User: The target is a type VII toxin-antitoxin system HepT family RNase toxin.

Target sequence: MSDDVILAKAQSLERCVRRAREELAASADFAVDLTRQDAAILNVQRACELAVDIAFRLVRLNDLGAPATNRDAIDLLAAARMIDASLALSLKRMIGFRNVAVHQYIDLDITVVESVIRLGLDDLLAFSSVALRLSPNAG

Starting nanobody, numbered sequentially: QVQLVESGGGLVRTGGSLRLSCAASGSIEDFLYMKWYRQAPGLQREWIATILFWLDLKYASSVEGRFTGSRENEETVYLYLNNLEPEDTAVYYCEVLDMATAKNYWGQGTQVTVSS

Co-folded model of the target and the binder:
């Protein structure tokens, strides 16, 4: 049985990934579809935030230290070998994208958003799956 | 503070080639993207290429097939300019988006002049 908080956040993360993909896939011309752009970006942001939440909880549940930043939390998990280096790099890139999206939302290049949806979301799903296996309540 | 230095510009004949470089302070893996722009005299700055560090490369239609971006190390990105024409005469700039600060940084530019 997985940790209840991690399970709830992983389910929400999966839903956000699905919603972002649905909005991109449903758009005939995503670059001009502002409503679908807004929905996709919001869901990617939420998925990244949920991944960060899960990472901090794993750090705490496993006594891995006191991360000062979101990236520190990912580095602690990698140092503990709970995630591999490739996944850690991808998560830090998604955290970086989320930071940009929050601070530059109106000015964000939509072709970059499309690339993030196409290239980055599977790594968030991979992380949520790893997290469910690593939670102290997992059987 | 990110600092960027473009280089590789110069005078070249029509049909010639140049290699521009954009050297960044620190690692280019800290950027979400690097973009190339150019500005000809009296014109607005024009986007040329985007290098997204998940290996996605995009080019403006005016230069596609003639210009090629590449990443050769952790500090420098290159733009290869082939089959140059007088209309390619401009100052060429690179821009990065730093993920930690969420800020854009530009270099000072490098002049490319294409003679007939």
């Amino acid at each position: 049985m997985s940790d209840d908080v991690i399970l709830a956040k992983a389910q929400s993360l999966e839903r956000c990934v699905r919603r972002a993909r649905e909005e991109l896939a449903a758009s005939a011309d995503f670059a001009v579809d502002l409503t679908r752009q807004d929905a996709a970006i919001l869901n990617v942001q939420r998925a990244c935030e949920l991944a960060v939440d899960i990472a901090f909880r794993l750090v705490r549940l496993n006594d891995l230290g006191a991360p000062a930043t979101n990236r520190d939390a990912i580095d602690l998990l990698a140092a503990a070998r709970m995630i591999d280096a490739s996944l850690a790099l991808s998560l830090k890139r998604m955290i970086g994208f989320r930071n940009v999206a929050v601070h530059q939302y109106i000015d964000l290049d939509i072709t970059v958003v499309e690339s993030v949806i196409r290239l980055g979301l599977d790594d968030l799903l991979a992380f949520s799956s790893v997290a469910l296996r690593l939670s102290p309540n997992a059987g | 503070q990110v600092q960027l230095v473009e280089s590789g510009g110069g005078l070249v004949r029509t049909g010639g080639s140049l290699r521009l470089s954009c050297a960044a302070s620190g690692s280019i893996e800290d950027f979400l993207y690097m973009k190339w722009y150019r500005q000809a005299p009296g014109l607005q700055r024009e986007w040329i290429a985007t290098i997204l560090f998940w290996l996605d490369l995009k080019y403006a239609s005016s230069v596609e097939g003639r210009f090629t971006g590449s990443r050769e190390n952790e500090e420098t990105v290159y733009l290869y300019l082939n089959n140059l024409e007088p209309e390619d005469t401009a100052v060429y700039y690179c821009e990065v988006l730093d993920m930690a600060t969420a800020k854009n940084y530009w270099g000072q530019g490098t002049q490319v002049t294409v003679s007939s």

Model: All structures and binding effects discussed here are computed, not measured.

User: What do L32D, L97F and N104Y do to the nanobody?

Model: Predicted affinity falls sharply, and no reliable pose emerges. Originally, binder L32 rests against target F97, V100 and V112, L97 touches target V100 and Q104, and N104 hydrogen-bonds to that glutamine. Aspartate probably suits the hydrophobic patch poorly, though any of the replacements could contribute.

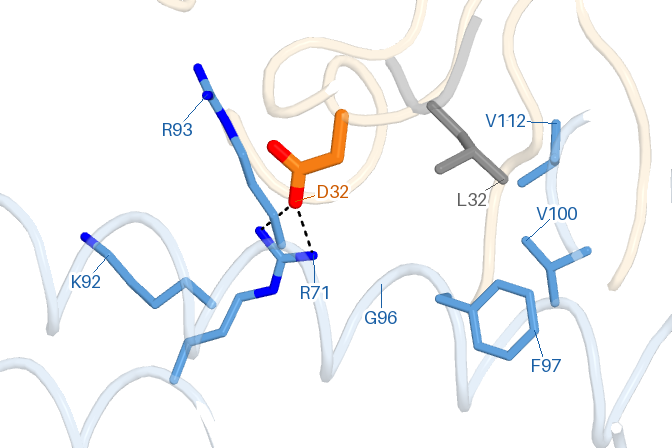
L32D near target F97, V100 and V112, with old side chains gray, new ones orange and target residues blue. The close-ups each come from a single predicted structure, whose polar contacts are dashed; only those that persist from model to model count as bonds in the text.

User: What about D30N with A102G?

Model: This mutant is a poorer predicted binder. Position 30 has little contact either way. Glycine keeps the backbone hydrogen bond to target Q104 but lacks alanine's methyl packing against target V100 and H103. Two backbone bonds to target N99 also disappear.

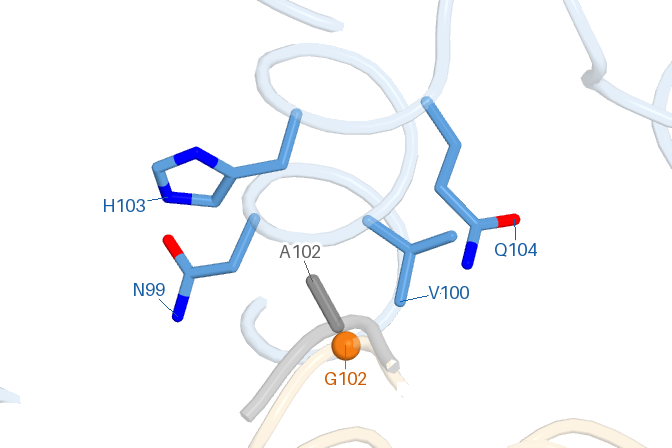
A102G beside target V100, H103 and Q104.

User: And L32F with Y33P?

Model: The predicted effect is strongly negative, with no dependable pose. Both original CDR1 residues touch target V112. Phenylalanine may be too bulky, or proline may distort the loop.

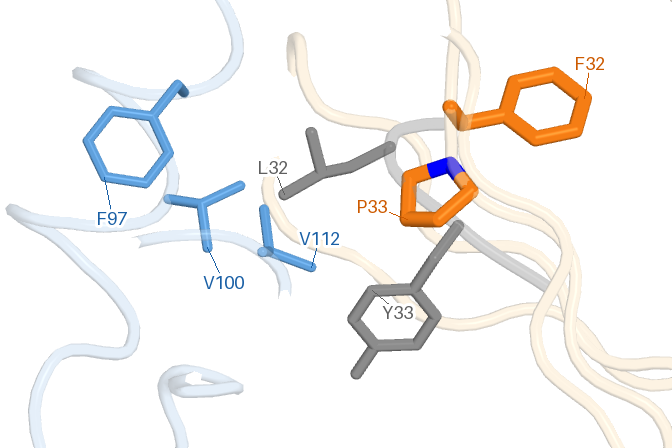
L32F and Y33P near target F97, V100 and V112.

User: How does M99L with A102G fare?

Model: Predicted affinity falls. In CDR3, leucine retains methionine's contact with target G96 and adds R93, but the backbone bonds to target N99 are lost. Glycine again gives up alanine's packing.

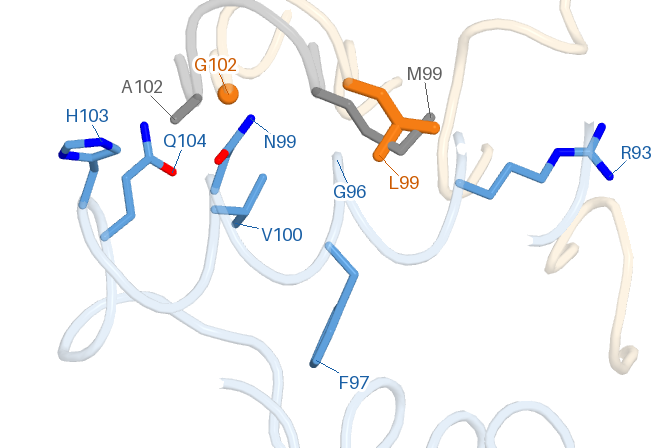
M99L and A102G near target R93, G96 and N99.

User: Suppose L52F accompanies M99L and A102G.

Model: The predicted effect is positive, and this becomes the current lead. Only L52F separates it from the previous mutant, so phenylalanine earns the credit in this background. Where leucine grazes target V112 and S115, the larger CDR2 ring packs against them. The pose shifts: binder L99 lies against target R93, G96, F97 and V100, while I28 and E29 gain backbone bonds to target R93 and R71, respectively.

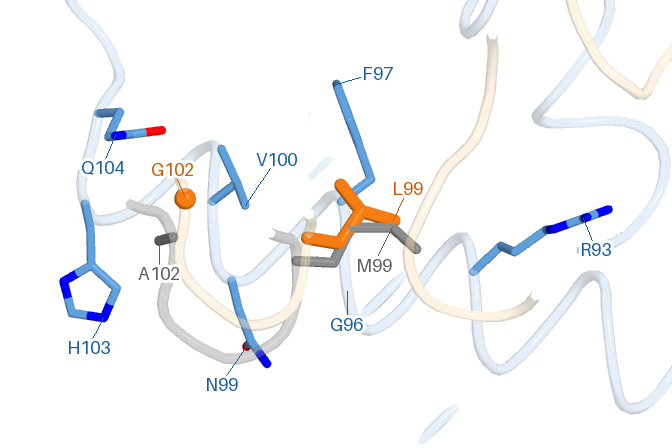
M99L and A102G near target G96, F97 and V100.

User: What happens with E29D and L99I on that lead?

Model: It is a much poorer predicted binder, in a shifted pose. Binder E29 forms salt bridges with target R71 and K92, whereas the shorter aspartate pairs with R93. Isoleucine touches target K92 and R93 but loses G96, F97 and V100. Reach and branching may therefore matter even when chemistry is conserved.

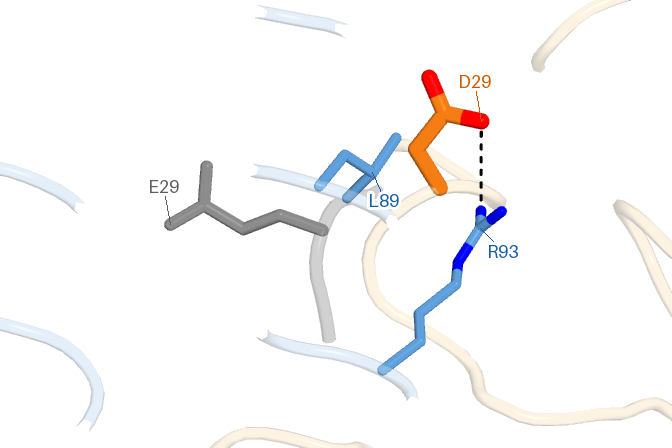
E29D near target L89 and R93, with the old binder overlaid on the new pose.

User: And Y33R with F52L?

Model: Predicted affinity falls steeply, leaving no trustworthy pose. Both rings lie against target V112 in the current lead. The mutant undoes the helpful phenylalanine and puts a charge beside that valine, and both may cost it.

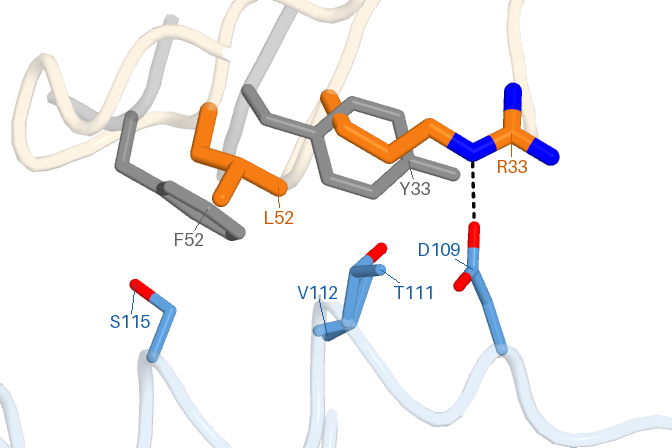
Y33R and F52L near target V112 and S115.

User: What do F52Y and F53Y do?

Model: Their predicted effect is strongly negative. Binder Y52 keeps its packing and adds a hydrogen bond to the backbone of target T111, while Y53 still touches target R93. Elsewhere, E29 loses packing on target R71 and L99 on target V100, but these changes hardly explain so large a drop.

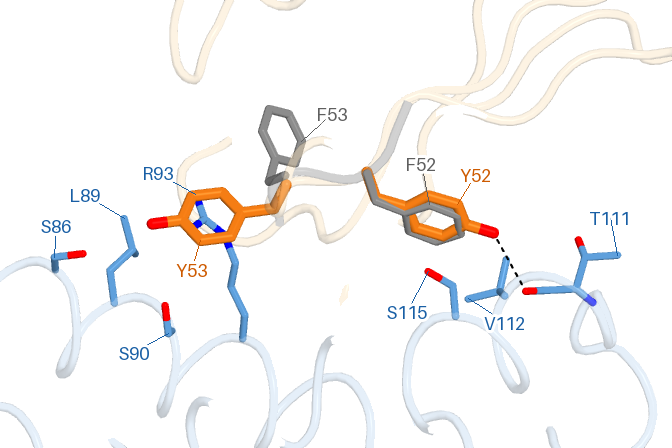
F52Y and F53Y near target R93, T111 and V112.

User: How about D30S with L97F?

Model: Predicted affinity is essentially unchanged, so the current lead stays. Serine gives up a salt bridge to target R71, while phenylalanine packs against target V100 and L108, where leucine only brushes V100. The loss and gain may cancel.

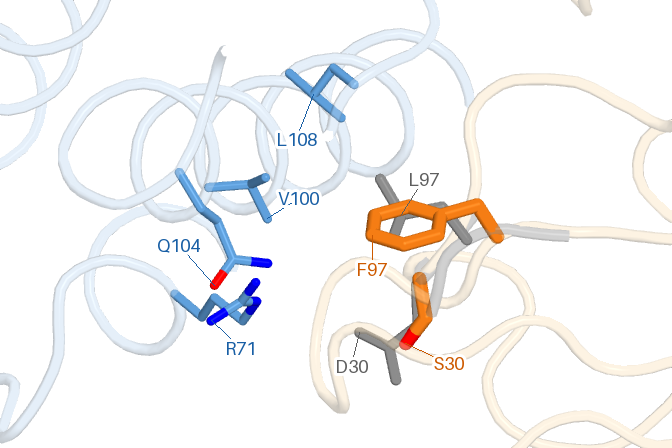
D30S and L97F near target R71, V100 and L108.

User: What about Y33M, F53E and D56Y?

Model: This is a far poorer predicted binder, docked differently. Binder D56 had a hydrogen bond to target S115 and a salt bridge to R118; tyrosine instead bonds to target Q104 and D107. M33 moves from target V112 to Q104, and E53 from target R93 to R71. Losing the acid at 56 may help dislodge CDR2.

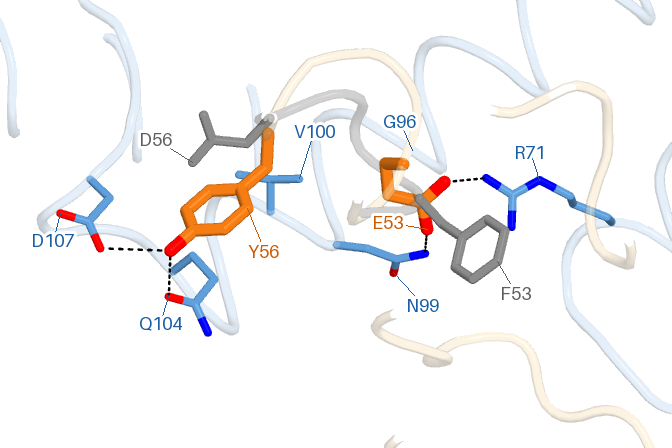
F53E and D56Y near target R71, Q104 and D107, with the old binder overlaid on the new pose.

User: And L32G, F53L and G102A?

Model: Predicted affinity falls greatly, and the pose is uncertain. In the current lead, L32 and F53 both touch target R93, and L32 also meets F97. Shrinking both plausibly removes support that restoring alanine at 102 cannot replace.

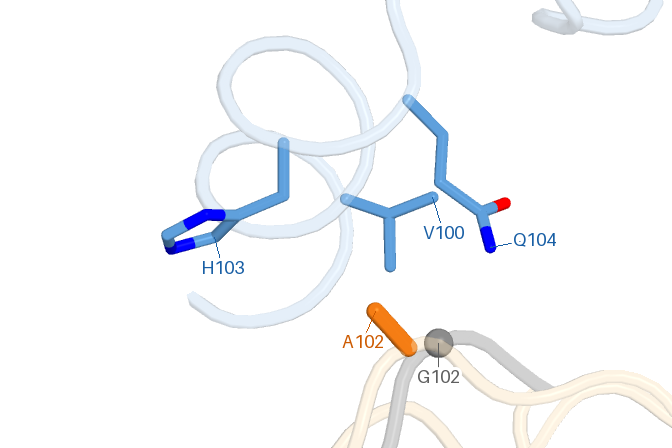
G102A beside target V100, H103 and Q104.

User: What comes of I28P with D56E?

Model: Predicted affinity rises, making this the current lead. Proline keeps isoleucine's packing on target L89 and backbone bond to R93. Glutamate keeps aspartate's contacts with target S115, R118 and L119. Unchanged partners leave the gain unexplained, though a stiffer CDR1 or a longer acid could help.

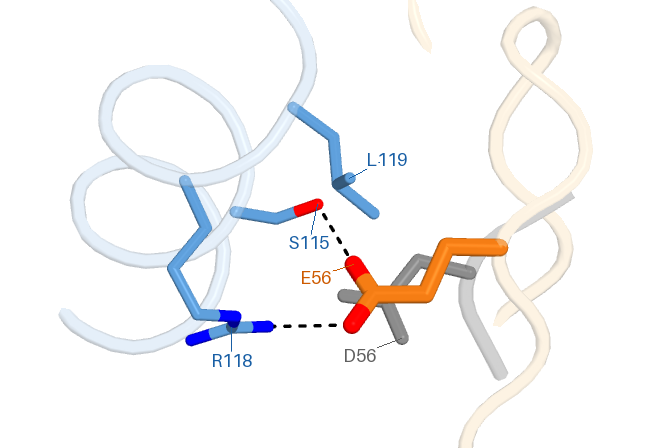
D56E beside target S115, R118 and L119.

User: How do L32Y and F52Y fare?

Model: The predicted effect is strongly negative, with no convincing pose. Binder L32 sits against target R93 and F97, and F52 against target V112 and S115. These sites may have little room for larger, more polar groups.

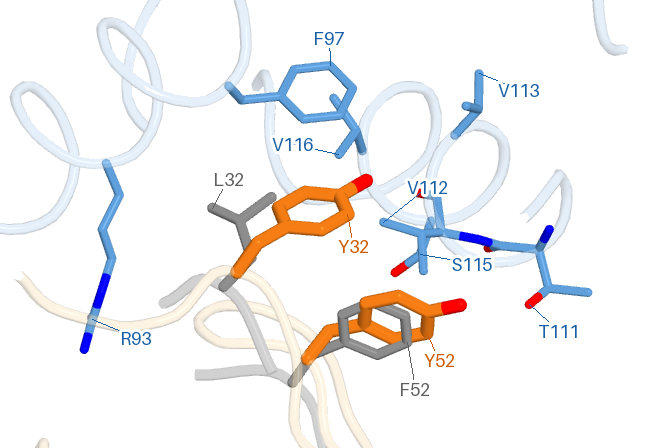
L32Y and F52Y near target F97 and V112, overlaid on the earlier design's pose.

User: And F31L with Y33A?

Model: The predicted effect is about neutral, and neither is kept. Position 31 bonds to target R93 through its backbone, which leucine preserves. Alanine loses tyrosine's contact with target V112, suggesting that this ring is dispensable.

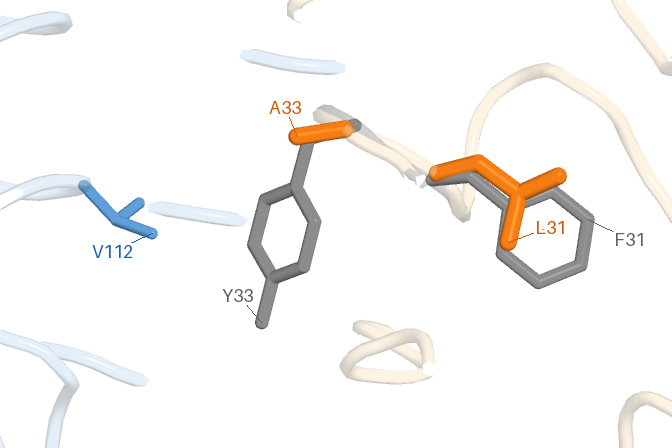
F31L and Y33A with target V112.

User: What about F31Y with L32I?

Model: This is a better predicted binder and becomes the current lead. Y31 retains the backbone bond to target R93, and I32 packs against target R93 and F97 as leucine does. Isoleucine might fit more snugly, but the contacts do not show which replacement helps.

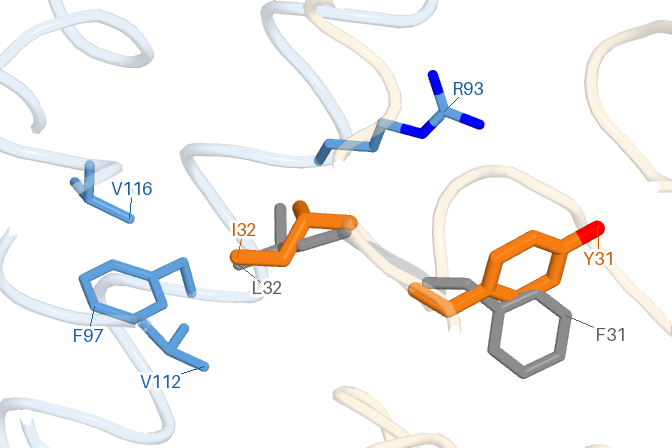
F31Y and L32I near target R93 and F97.

User: What do K35H, F52Y and G102W do?

Model: Predicted affinity falls sharply. Histidine reduces the salt bridge with target D109 to a hydrogen bond. Y52 again bonds to target T111, and tryptophan spreads over target N99, V100, H103 and Q104, which glycine scarcely reaches. However, binder E29 loses both salt bridges and L99 loses target F97. The new contacts apparently cannot compensate.

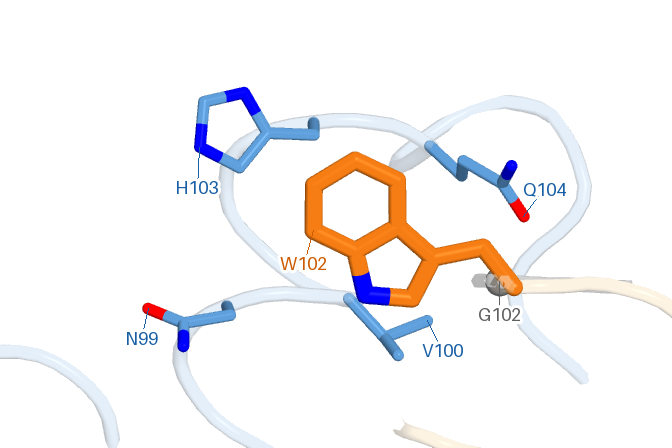
G102W beside target N99, V100, H103 and Q104.

User: Which design is best overall?

Model: The one carrying I28P, F31Y, L32I, L52F, D56E, M99L and A102G. It is a far better predicted binder than the start, with a confidently modelled interface.

Final sequence: QVQLVESGGGLVRTGGSLRLSCAASGSPEDYIYMKWYRQAPGLQREWIATIFFWLELKYASSVEGRFTGSRENEETVYLYLNNLEPEDTAVYYCEVLDLATGKNYWGQGTQVTVSS

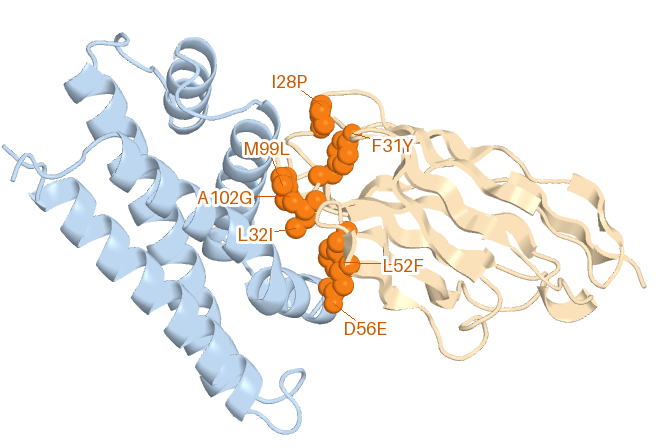
The final complex, with the target pale blue, the binder pale orange and changed side chains as orange spheres.

User: What does this target want from a binder?

Model: The predictions favor hydrophobic packing on its helices, bordered by complementary charges. The best-supported choice is F52 against target V112 and S115. Isoleucine or leucine at binder 32 and leucine at 99 cover target R93 and F97. Binder F53 also meets R93, P28 touches target L89, and W54, never replaced, covers target S115, V116, L119 and G120.

Around them, the favored design pairs E29 with target R71 and K92, E56 with target R118, framework E74 with target R93, and K35 with target D109. Binder position 31 accepts several sizable side chains, while 30, 33 and 97 tolerate some change.

The predictions argue against tyrosine at 52 and aspartate, glycine or aromatics at 32. Shortening E29 and removing the charge at 35 or 56 also look risky. Each appears only alongside other replacements, so individual blame remains uncertain.